# Reshaping an antibody Fv against a DUF771 domain-containing protein

A lone tryptophan stands out in one loop of this site on a DUF771 domain-containing protein, beside helices and loops rich in lysine and arginine. The binding labels used here rest on how well modelled interfaces ranked, so structures and outcomes alike were computed, not measured.

Target sequence: MEQTLEVQATISVLIPEDKVLVDKVEYQELKEKDFDGWVGMDVFIKKSNRSIPTVSKVLRKPDLRKRISVENGGWVYYPNGKGDNWSFRFKEMMNFINKEFYQKFSGGSGL

Starting Fv: VH: QVQLQESGPGLVKPSETLSLTCTVSGYSITGHGDWNWIRQPFGKGLEWMGYIDGGGDTNFNPSLKNRVTISRDTSKNQFSLKLSSVTAADTAVYYCARLESLSEKSYWGQGTTVTVSS VL: DIQMTQSPSSLSASVGDRVTITCRASQDIDKYLNWYQQKPGKAPKLLIYYASSLQSGVPSRFSGSGSGTDYTFTISSLQPEDIATYFCQQFGGETITFGGGTKLEIK

Computed backbone of the complex, before any changes:
Amino acid sequence: MEQTLEVQATISVLIPEDKVLVDKVEYQELKEKDFDGWVGMDVFIKKSNRSIPTVSKVLRKPDLRKRISVENGGWVYYPNGKGDNWSFRFKEMMNFINKEFYQKFSGGSGL
Amino acid sequence: QVQLQESGPGLVKPSETLSLTCTVSGYSITGHGDWNWIRQPFGKGLEWMGYIDGGGDTNFNPSLKNRVTISRDTSKNQFSLKLSSVTAADTAVYYCARLESLSEKSYWGQGTTVTVSS
Amino acid sequence: DIQMTQSPSSLSASVGDRVTITCRASQDIDKYLNWYQQKPGKAPKLLIYYASSLQSGVPSRFSGSGSGTDYTFTISSLQPEDIATYFCQQFGGETITFGGGTKLEIK
């Protein structure tokens, strides 16, 4: 038969001078600020909380495609078949999700 | 752990509105994902009716667009189907489901039979 | 809107046989295609997602392949418990579409 005693105690933990303590979410956000690469649709849907058909409907609007496609100097690679996939430049994708994508669904700026 | 359950009347009169609710437990419907209604007439194939996604956007089967509304109540973690002007052709098993899966997380309710009859 | 053509509509095979079912999309769907198994009186069960990825807990005899418009679902060695109807489902366009289904029976 196991008996336990619960006590409350204050513990001091030293953080080395060359380290800082951050939570896991804050650490991930810091890493993402500097990322300058390309990501797939799996990342887009996670960051936007939207489904793939909804994202496809928005991104395939002609006026938007003219502005954002890689053929026109933008940040979206549109798949053309033969097994290729959507690709997005991460920084521009995050800016679009945070400022334009939600604005189109909310009927105005949510800033 | 994620579970979906359909509820609503099993019998609806012609010309009236079919109304069903899906209750989701173990996952927030405002999280990432799509929340679908699919129906299946007895002995026939699956017909996608529409969804509401985690961001609140709706999308509908074009053949049903004039008759289908999908909405949600985020405080109850529920999403609902309304199908107007029903006929005998709308008799089917109705499923709610989370379908979109670039991951292995896809969930279906057990289905509820709706009969359209006088 | 994207139409899905699934073939065959029905199929009869012996235990141990290799079974192949195909779906053709009217447009490129970029591997955004799932395969489902449905047994009588039950909701569909996801087997394969993103054309070729096996759902957790699904036996390795099930597989999927394809790209563009042409997709294939395979059972490498048919088992008695595989009696079911199988459906493909696309989500690469602006809507969601199911294939017409393939009823699989065992001789």
């Amino acid at each position: 038969m196991e008996q336990t005693l619960e006590v409350q105690a204050t513990i001091s933990v030293l953080i080395p001078e060359d380290k800082v303590l951050v939570d896991k979410v804050e650490y991930q956000e810091l890493k993402e600020k500097d990322f300058d690469g390309w990501v797939g649709m799996d990342v887009f849907i996670k960051k936007s909380n939207r489904s793939i058909p909804t994202v496809s409907k928005v991104l395939r609007k002609p006026d938007l495609r003219k502005r954002i496609s890689v053929e026109n100097g933008g940040w979206v690679y549109y798949p053309n078949g033969k097994g290729d996939n959507w690709s997005f430049r991460f920084k521009e994708m995050m800016n679009f999700i945070n400022k334009e994508f939600y604005q189109k669904f909310s009927g105005g700026s949510g800033l | 752990q994620v579970q979906l359950q359909e509820s609503g009347p099993g019998l609806v009169k012609p010309s009236e509105t079919l109304s069903l609710t899906c209750t989701v437990s173990g996952y927030s419907i405002t999280g990432h994902g799509d929340w679908n209604w699919i129906r299946q007439p007895f002995g026939k194939g699956l017909e996608w009716m529409g969804y509401i996604d985690g961001g609140g956007d709706t999308n509908f089967n074009p053949s049903l667009k004039n008759r289908v509304t999908i909405s949600r109540d985020t405080s109850k973690n529920q999403f609902s189907l309304k199908l107007s002007s029903v006929t005998a052709a709308d008799t089917a098993v109705y499923y709610c489901a989370r379908l979109e899966s670039l991951s292995e997380k896809s969930y279906w309710g057990q289905g509820t039979t709706v009969t359209v009859s006088s | 809107d994207i139409q899905m053509t699934q073939s065959p509509s029905s199929l009869s095979a012996s235990v141990g046989d290799r079974v192949t079912i195909t779906c053709r999309a009217s447009q490129d769907i970029d591997k955004y295609l799932n395969w489902y198994q449905q047994k009588p009186g039950k909701a569909p069960k996801l087997l394969i997602y993103y054309a070729s990825s096996l759902q957790s807990g699904v036996p390795s005899r099930f597989s999927g392949s394809g790209s563009g418009t042409d997709y294939t679902f395979t059972i490498s060695s048919l088992q008695p418990e595989d009696i079911a109807t199988y459906f493909c489902q696309q989500f690469g366009g602006e809507t969601i579409t199911f294939g017409g289904g393939t009823k699989l029976e065992i001789k």

Numbering is sequential along each chain. Binder residues are marked VH or VL, and unmarked residues belong to the target. Initially, CDR-H2 lay along the stretch from N49 to K57, CDR-H3 and VL aromatics gathered around I52, and CDR-L1 reached toward W86. Each step was compared with the running best, at first the starting Fv.

## Step 1: VL Y32F and VL T95N

VL Y32F with VL T95N ranked far worse. VL Y32, in CDR-L1, had rested against M41, I52 and W86, while VL T95, in CDR-L3, only grazed P53. The variant had no reliable pose, so the lost hydroxyl and the new amide could not be judged separately.

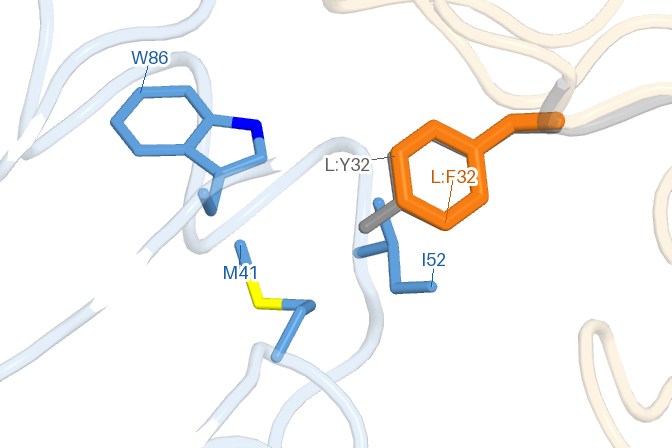
VL Y32F overlaid on the earlier pose near M41, I52 and W86, with the old side chain gray, the new orange and target residues blue. These views use one predicted model apiece and draw its polar contacts as dashes; only those that persist from model to model count as bonds in the text.

## Step 2: VH E100T, VH L102D and VL T95N

Together, VH E100T, VH L102D and VL T95N were predicted to be severely damaging. Both CDR-H3 residues had touched I52, and VH L102 also met M41 and D42. A carboxylate there might suit neither the hydrophobic patch nor the acidic neighbour, though no dependable complex emerged.

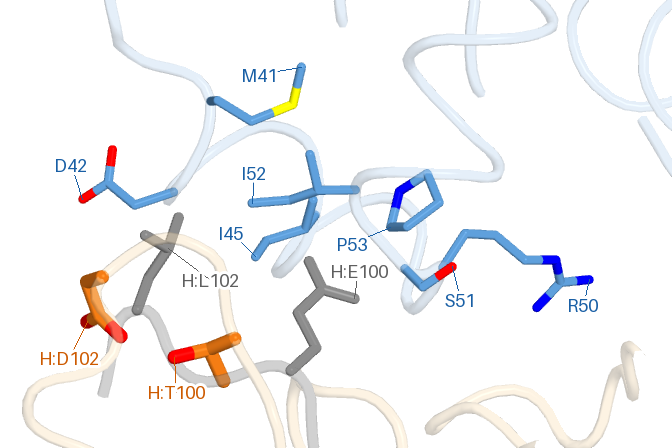
VH L102D and VH E100T near M41, D42 and I52.

## Step 3: VH G54H, VH L102F and VL T95I

The combination of VH G54H, VH L102F and VL T95I badly underperformed in silico. VH G54, in CDR-H2, had brushed N49. All three replacements added bulk, so crowding was plausible, but the binding mode was too uncertain to tell.

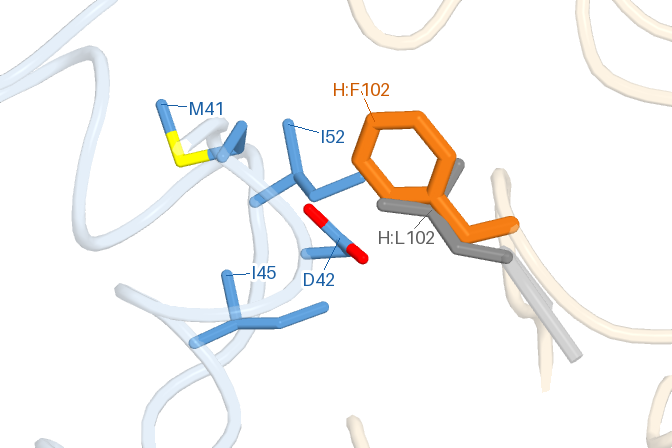
VH L102F near M41, D42, I45 and I52.

## Step 4: VH D57N, VH L102P and VL G93I

With VH D57N, VH L102P and VL G93I, the Fv was expected to be a much weaker binder. VH D57 had leaned on F105, and VL G93 skimmed P53 and S56. Adding proline and removing glycine could have distorted both CDR3 loops, but the model gave no trustworthy placement.

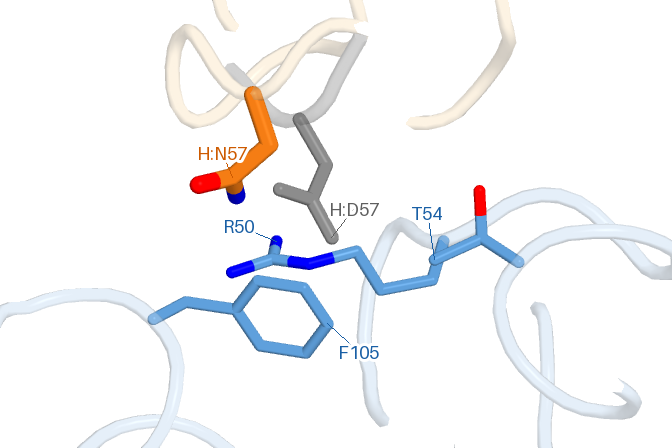
VH D57N overlaid on the earlier pose near R50, T54 and F105.

## Step 5: VH T30I and VL Y32F

Pairing VH T30I with VL Y32F was predicted to diminish binding sharply. VH T30, in CDR-H1, had only glanced off N49, whereas VL Y32 lay against the hydrophobic patch. Each lost a hydroxyl, and without a credible pose the cause stayed open.

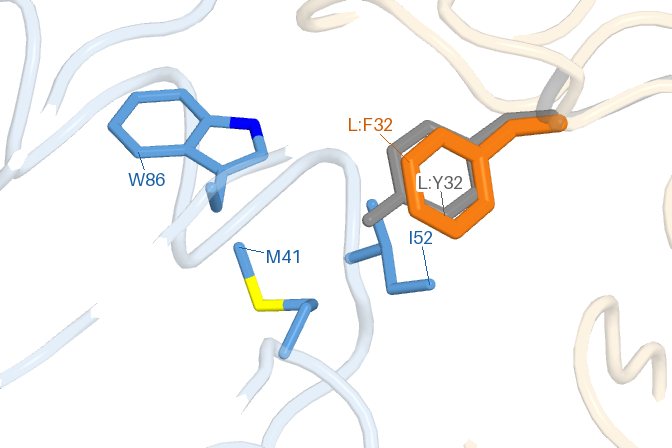
VL Y32F overlaid on the earlier pose near M41, I52 and W86.

## Step 6: VH N59D and VH E100F

VH N59D plus VH E100F ranked much worse and could not be placed reliably. VH N59, in CDR-H2, had hydrogen-bonded to K57, which an aspartate might in principle have suited. The phenylalanine may have been too large beside I52.

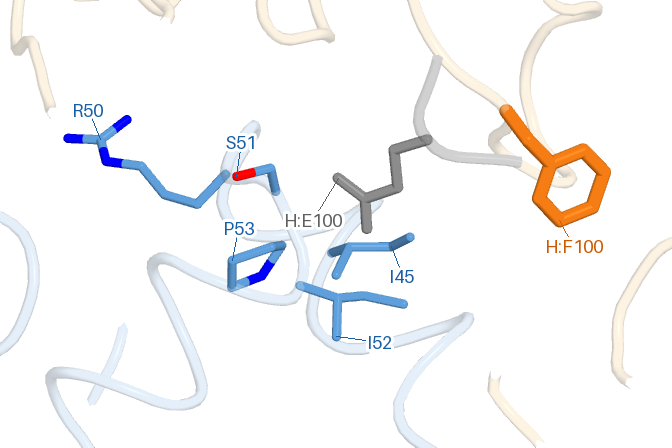
VH E100F overlaid on the earlier pose near I45, I52 and P53.

## Step 7: VH D57Y and VH E100A

VH D57Y with VH E100A outperformed the starting Fv in silico and became the running best. The tyrosine kept the contact with F105, extended it to R50 and Y102, and hydrogen-bonded to R50. The alanine gave up touching I52, but perhaps spared the cost of holding a charge against a hydrophobic side chain. Either replacement could have been responsible.

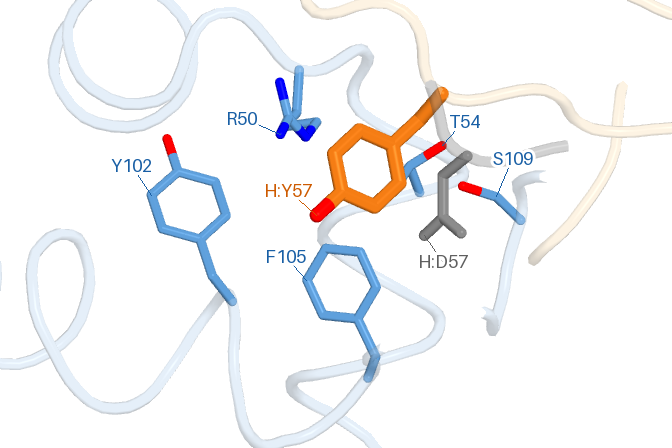
VH D57Y near R50, Y102 and F105.

## Step 8: VH Y51F, VH L102N and VL G92I

Combining VH Y51F, VH L102N and VL G92I was predicted to be highly damaging, leaving no convincing pose. VH Y51 had lain against S51 and P53 and hydrogen-bonded to T54, which phenylalanine's side chain cannot do. VH L102 had covered D42 and I52, and the VL G92 backbone had bonded to S56.

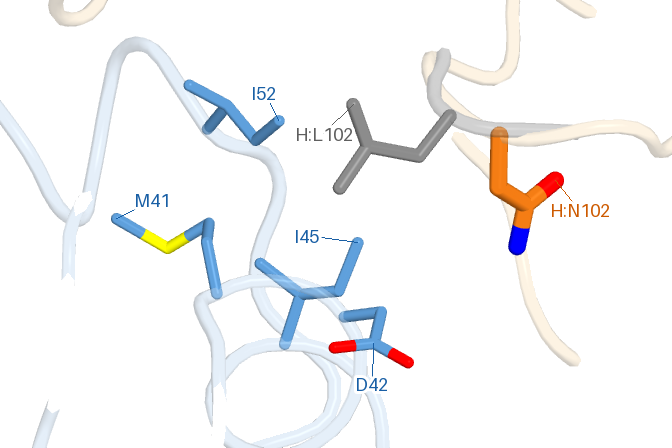
VH L102N overlaid on the earlier pose near D42 and I52.

## Step 9: VH Y57D, VL D30L and VL Y32F

VH Y57D, VL D30L and VL Y32F together were predicted to boost binding, and this design became the running best. The restored VH D57 traded the tyrosine's contacts for salt bridges with R50 and K104 and packing against T54. VL L30 gave up the aspartate's salt bridge with R60, kept P79, and gained contact with W86 and a backbone hydrogen bond to N85.

VL F32 held on to I52 and exchanged W86 for M41. Hydrogen bonds from VL D28 to G81 and VL Y50 to N85 disappeared. A more hydrophobic CDR-L1 may have compensated, though no replacement was isolated. Despite steps 1 and 5, VL Y32F could evidently be accommodated in this setting.

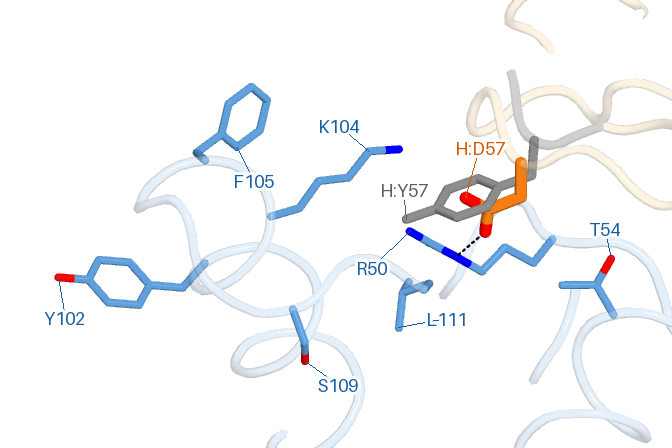
VH Y57D near R50, T54 and K104.

## Step 10: VH H32F, VH N59D and VL T95A

A variant carrying VH H32F, VH N59D and VL T95A was expected to be a far weaker binder. VH H32 had nestled against K46 and N49, hydrogen-bonding to the latter. Losing that polar group and altering the partner of K57 might both have mattered, but the pose was unresolved.

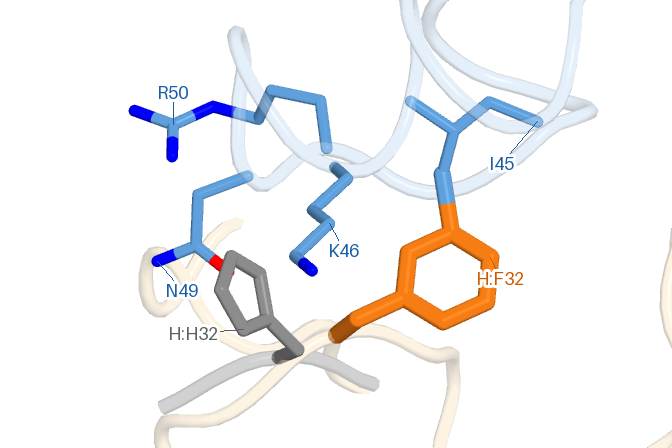
VH H32F near K46 and N49.

## Step 11: VH D53S, VL D28E and VL F91V

VH D53S, VL D28E and VL F91V ranked far worse as a set. VH D53 had met R50 and hydrogen-bonded to the S51 backbone, VL F91 had covered I52, and VL D28 scarcely reached G81. Shortening the first two may have left gaps, although no firm model showed this.

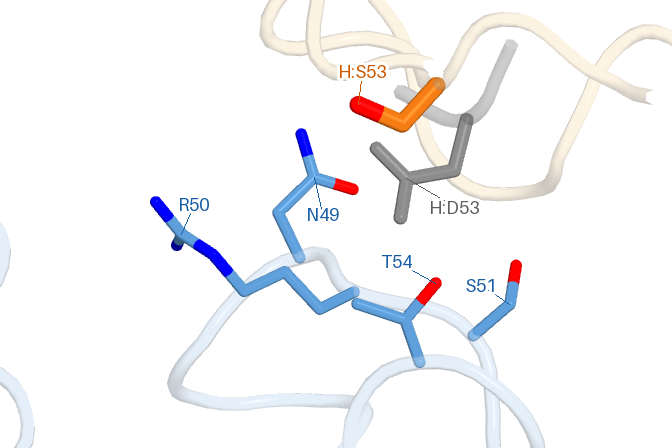
VH D53S overlaid on the earlier pose near R50 and S51.

## Step 12: VH E104D and VL T95S

VH E104D and VL T95S were predicted to be tolerated, ranking about level with the running best, which was retained. The CDR-H3 acid made no lasting target contact at either length, and the serine grazed P53 as threonine had.

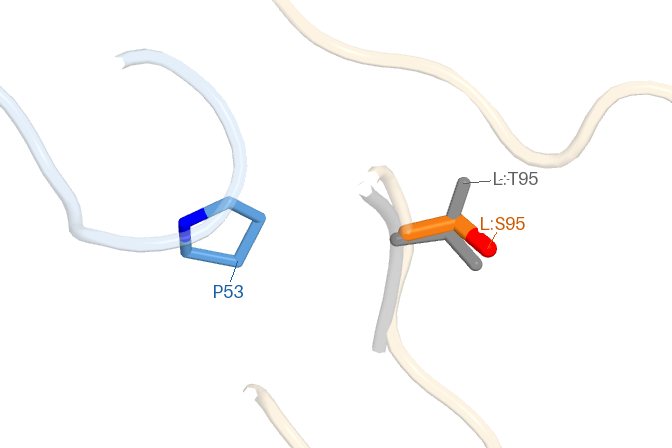
VL T95S beside P53.

## Step 13: VH K105G and VL L30D

VH K105G with VL L30D underperformed in silico. VH position 105, in CDR-H3, had no stable contact before or after. VL D30 regained the R60 salt bridge and kept P79, but replaced packing on W86 with a hydrogen bond and lost the backbone bond to N85. New contacts from VH L102 to M41 and VL F32 to W86 did not offset the decline.

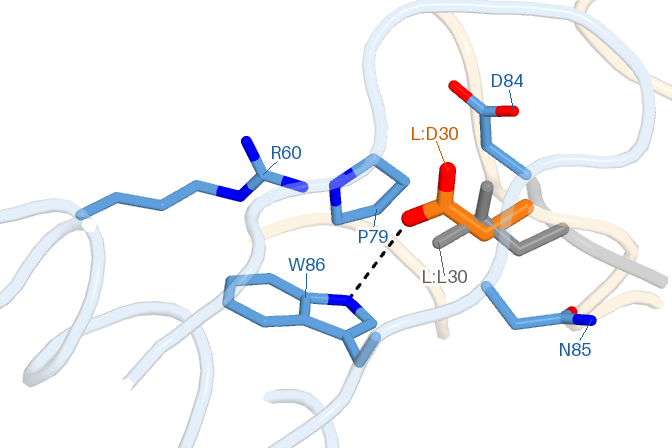
VL L30D near R60, P79, N85 and W86.

## Step 14: VH K105G and VL T95S

Predicted binding was essentially unchanged by VH K105G with VL T95S, and the running best stood. Neither position changed its contacts. This pointed to VL L30D as the likelier cause of the decline in step 13, perhaps because leucine better suited the nonpolar faces of P79 and W86.

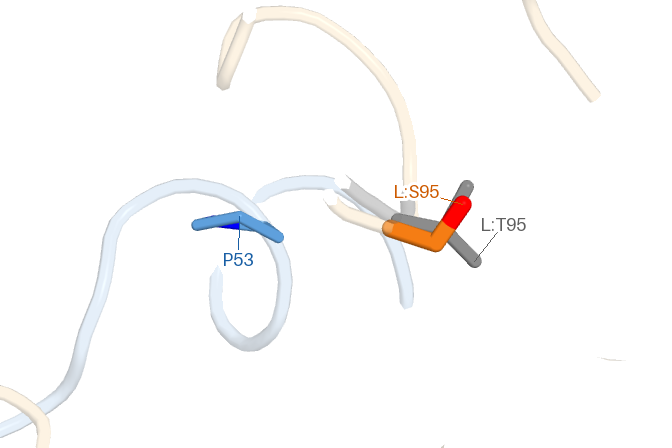
VL T95S next to P53.

## Step 15: VH Y51N, VH D53E and VH G55N

Remodelling CDR-H2 with VH Y51N, VH D53E and VH G55N ranked worse. VH N51 lost the tyrosine's hold on S51, P53 and T54. VH E53 kept the S51 backbone bond and added a salt bridge with R50 and a hydrogen bond to T54, while VH L102 reached I45. However, backbone bonds to N49 from VH positions 55 and 30 vanished, and the losses apparently outweighed the gains.

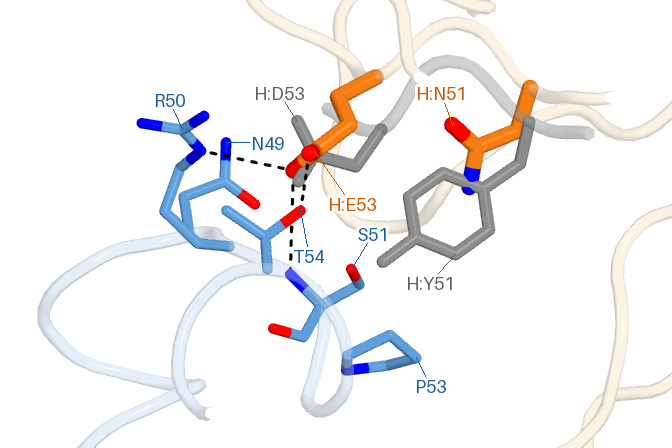
VH D53E and VH Y51N near R50, S51, P53 and T54.

## Step 16: VH N59D, VL E94W and VL T95W

Introducing VH N59D, VL E94W and VL T95W was predicted to diminish binding greatly. VH N59 and VL E94 had both engaged K57. Adjacent tryptophans may have overfilled that polar edge, though the complex was too uncertain to confirm it.

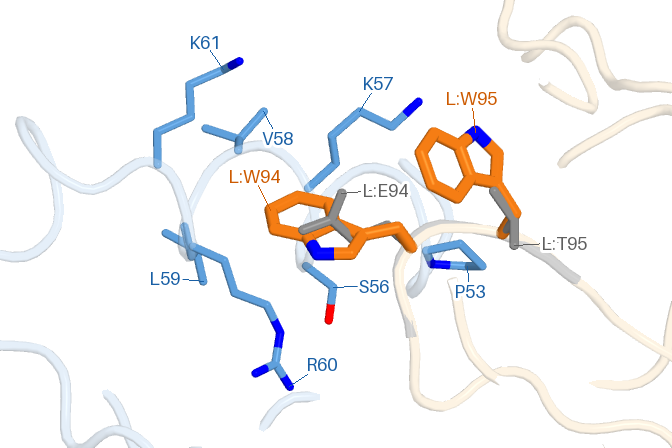
VL E94W and VL T95W overlaid on the earlier pose near P53 and K57.

## The resulting Fv

The best design overall came from step 9 and carried VH E100A, VL D30L and VL Y32F. It ranked far better than the start, with moderate confidence in its predicted interface.

Final Fv: VH: QVQLQESGPGLVKPSETLSLTCTVSGYSITGHGDWNWIRQPFGKGLEWMGYIDGGGDTNFNPSLKNRVTISRDTSKNQFSLKLSSVTAADTAVYYCARLASLSEKSYWGQGTTVTVSS VL: DIQMTQSPSSLSASVGDRVTITCRASQDILKFLNWYQQKPGKAPKLLIYYASSLQSGVPSRFSGSGSGTDYTFTISSLQPEDIATYFCQQFGGETITFGGGTKLEIK

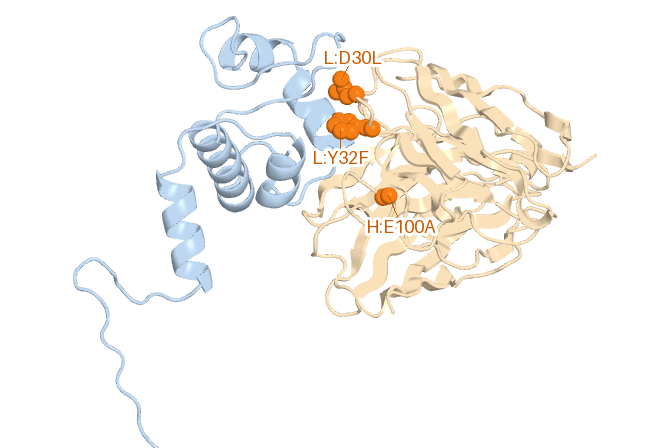
The final complex, with the target pale blue, the binder pale orange and side chains differing from the start as orange spheres.

## What this target wants

The predictions favored hydrophobic cover for I52, M41, P79 and W86, supplied by VH L102, VL F91, VL F32 and VL L30, with a small, uncharged residue at VH position 100. Along the polar stretch, they favored VH Y51 against P53 and T54, aspartates at VH positions 53 and 57 near R50, and VH N59 and VL E94 at K57. N49 was held by VH H32 and the backbones of VH T30, VH G54 and VH G55.

Replacements at VH L102 and VH Y51, along with VH N59D and bulkier residues in CDR-L3, appeared only in poorer variants and looked best avoided, although none was tested alone. Nor did a salt bridge guarantee a gain: at VL position 30, the predictions leaned toward leucine against W86 over aspartate paired with R60.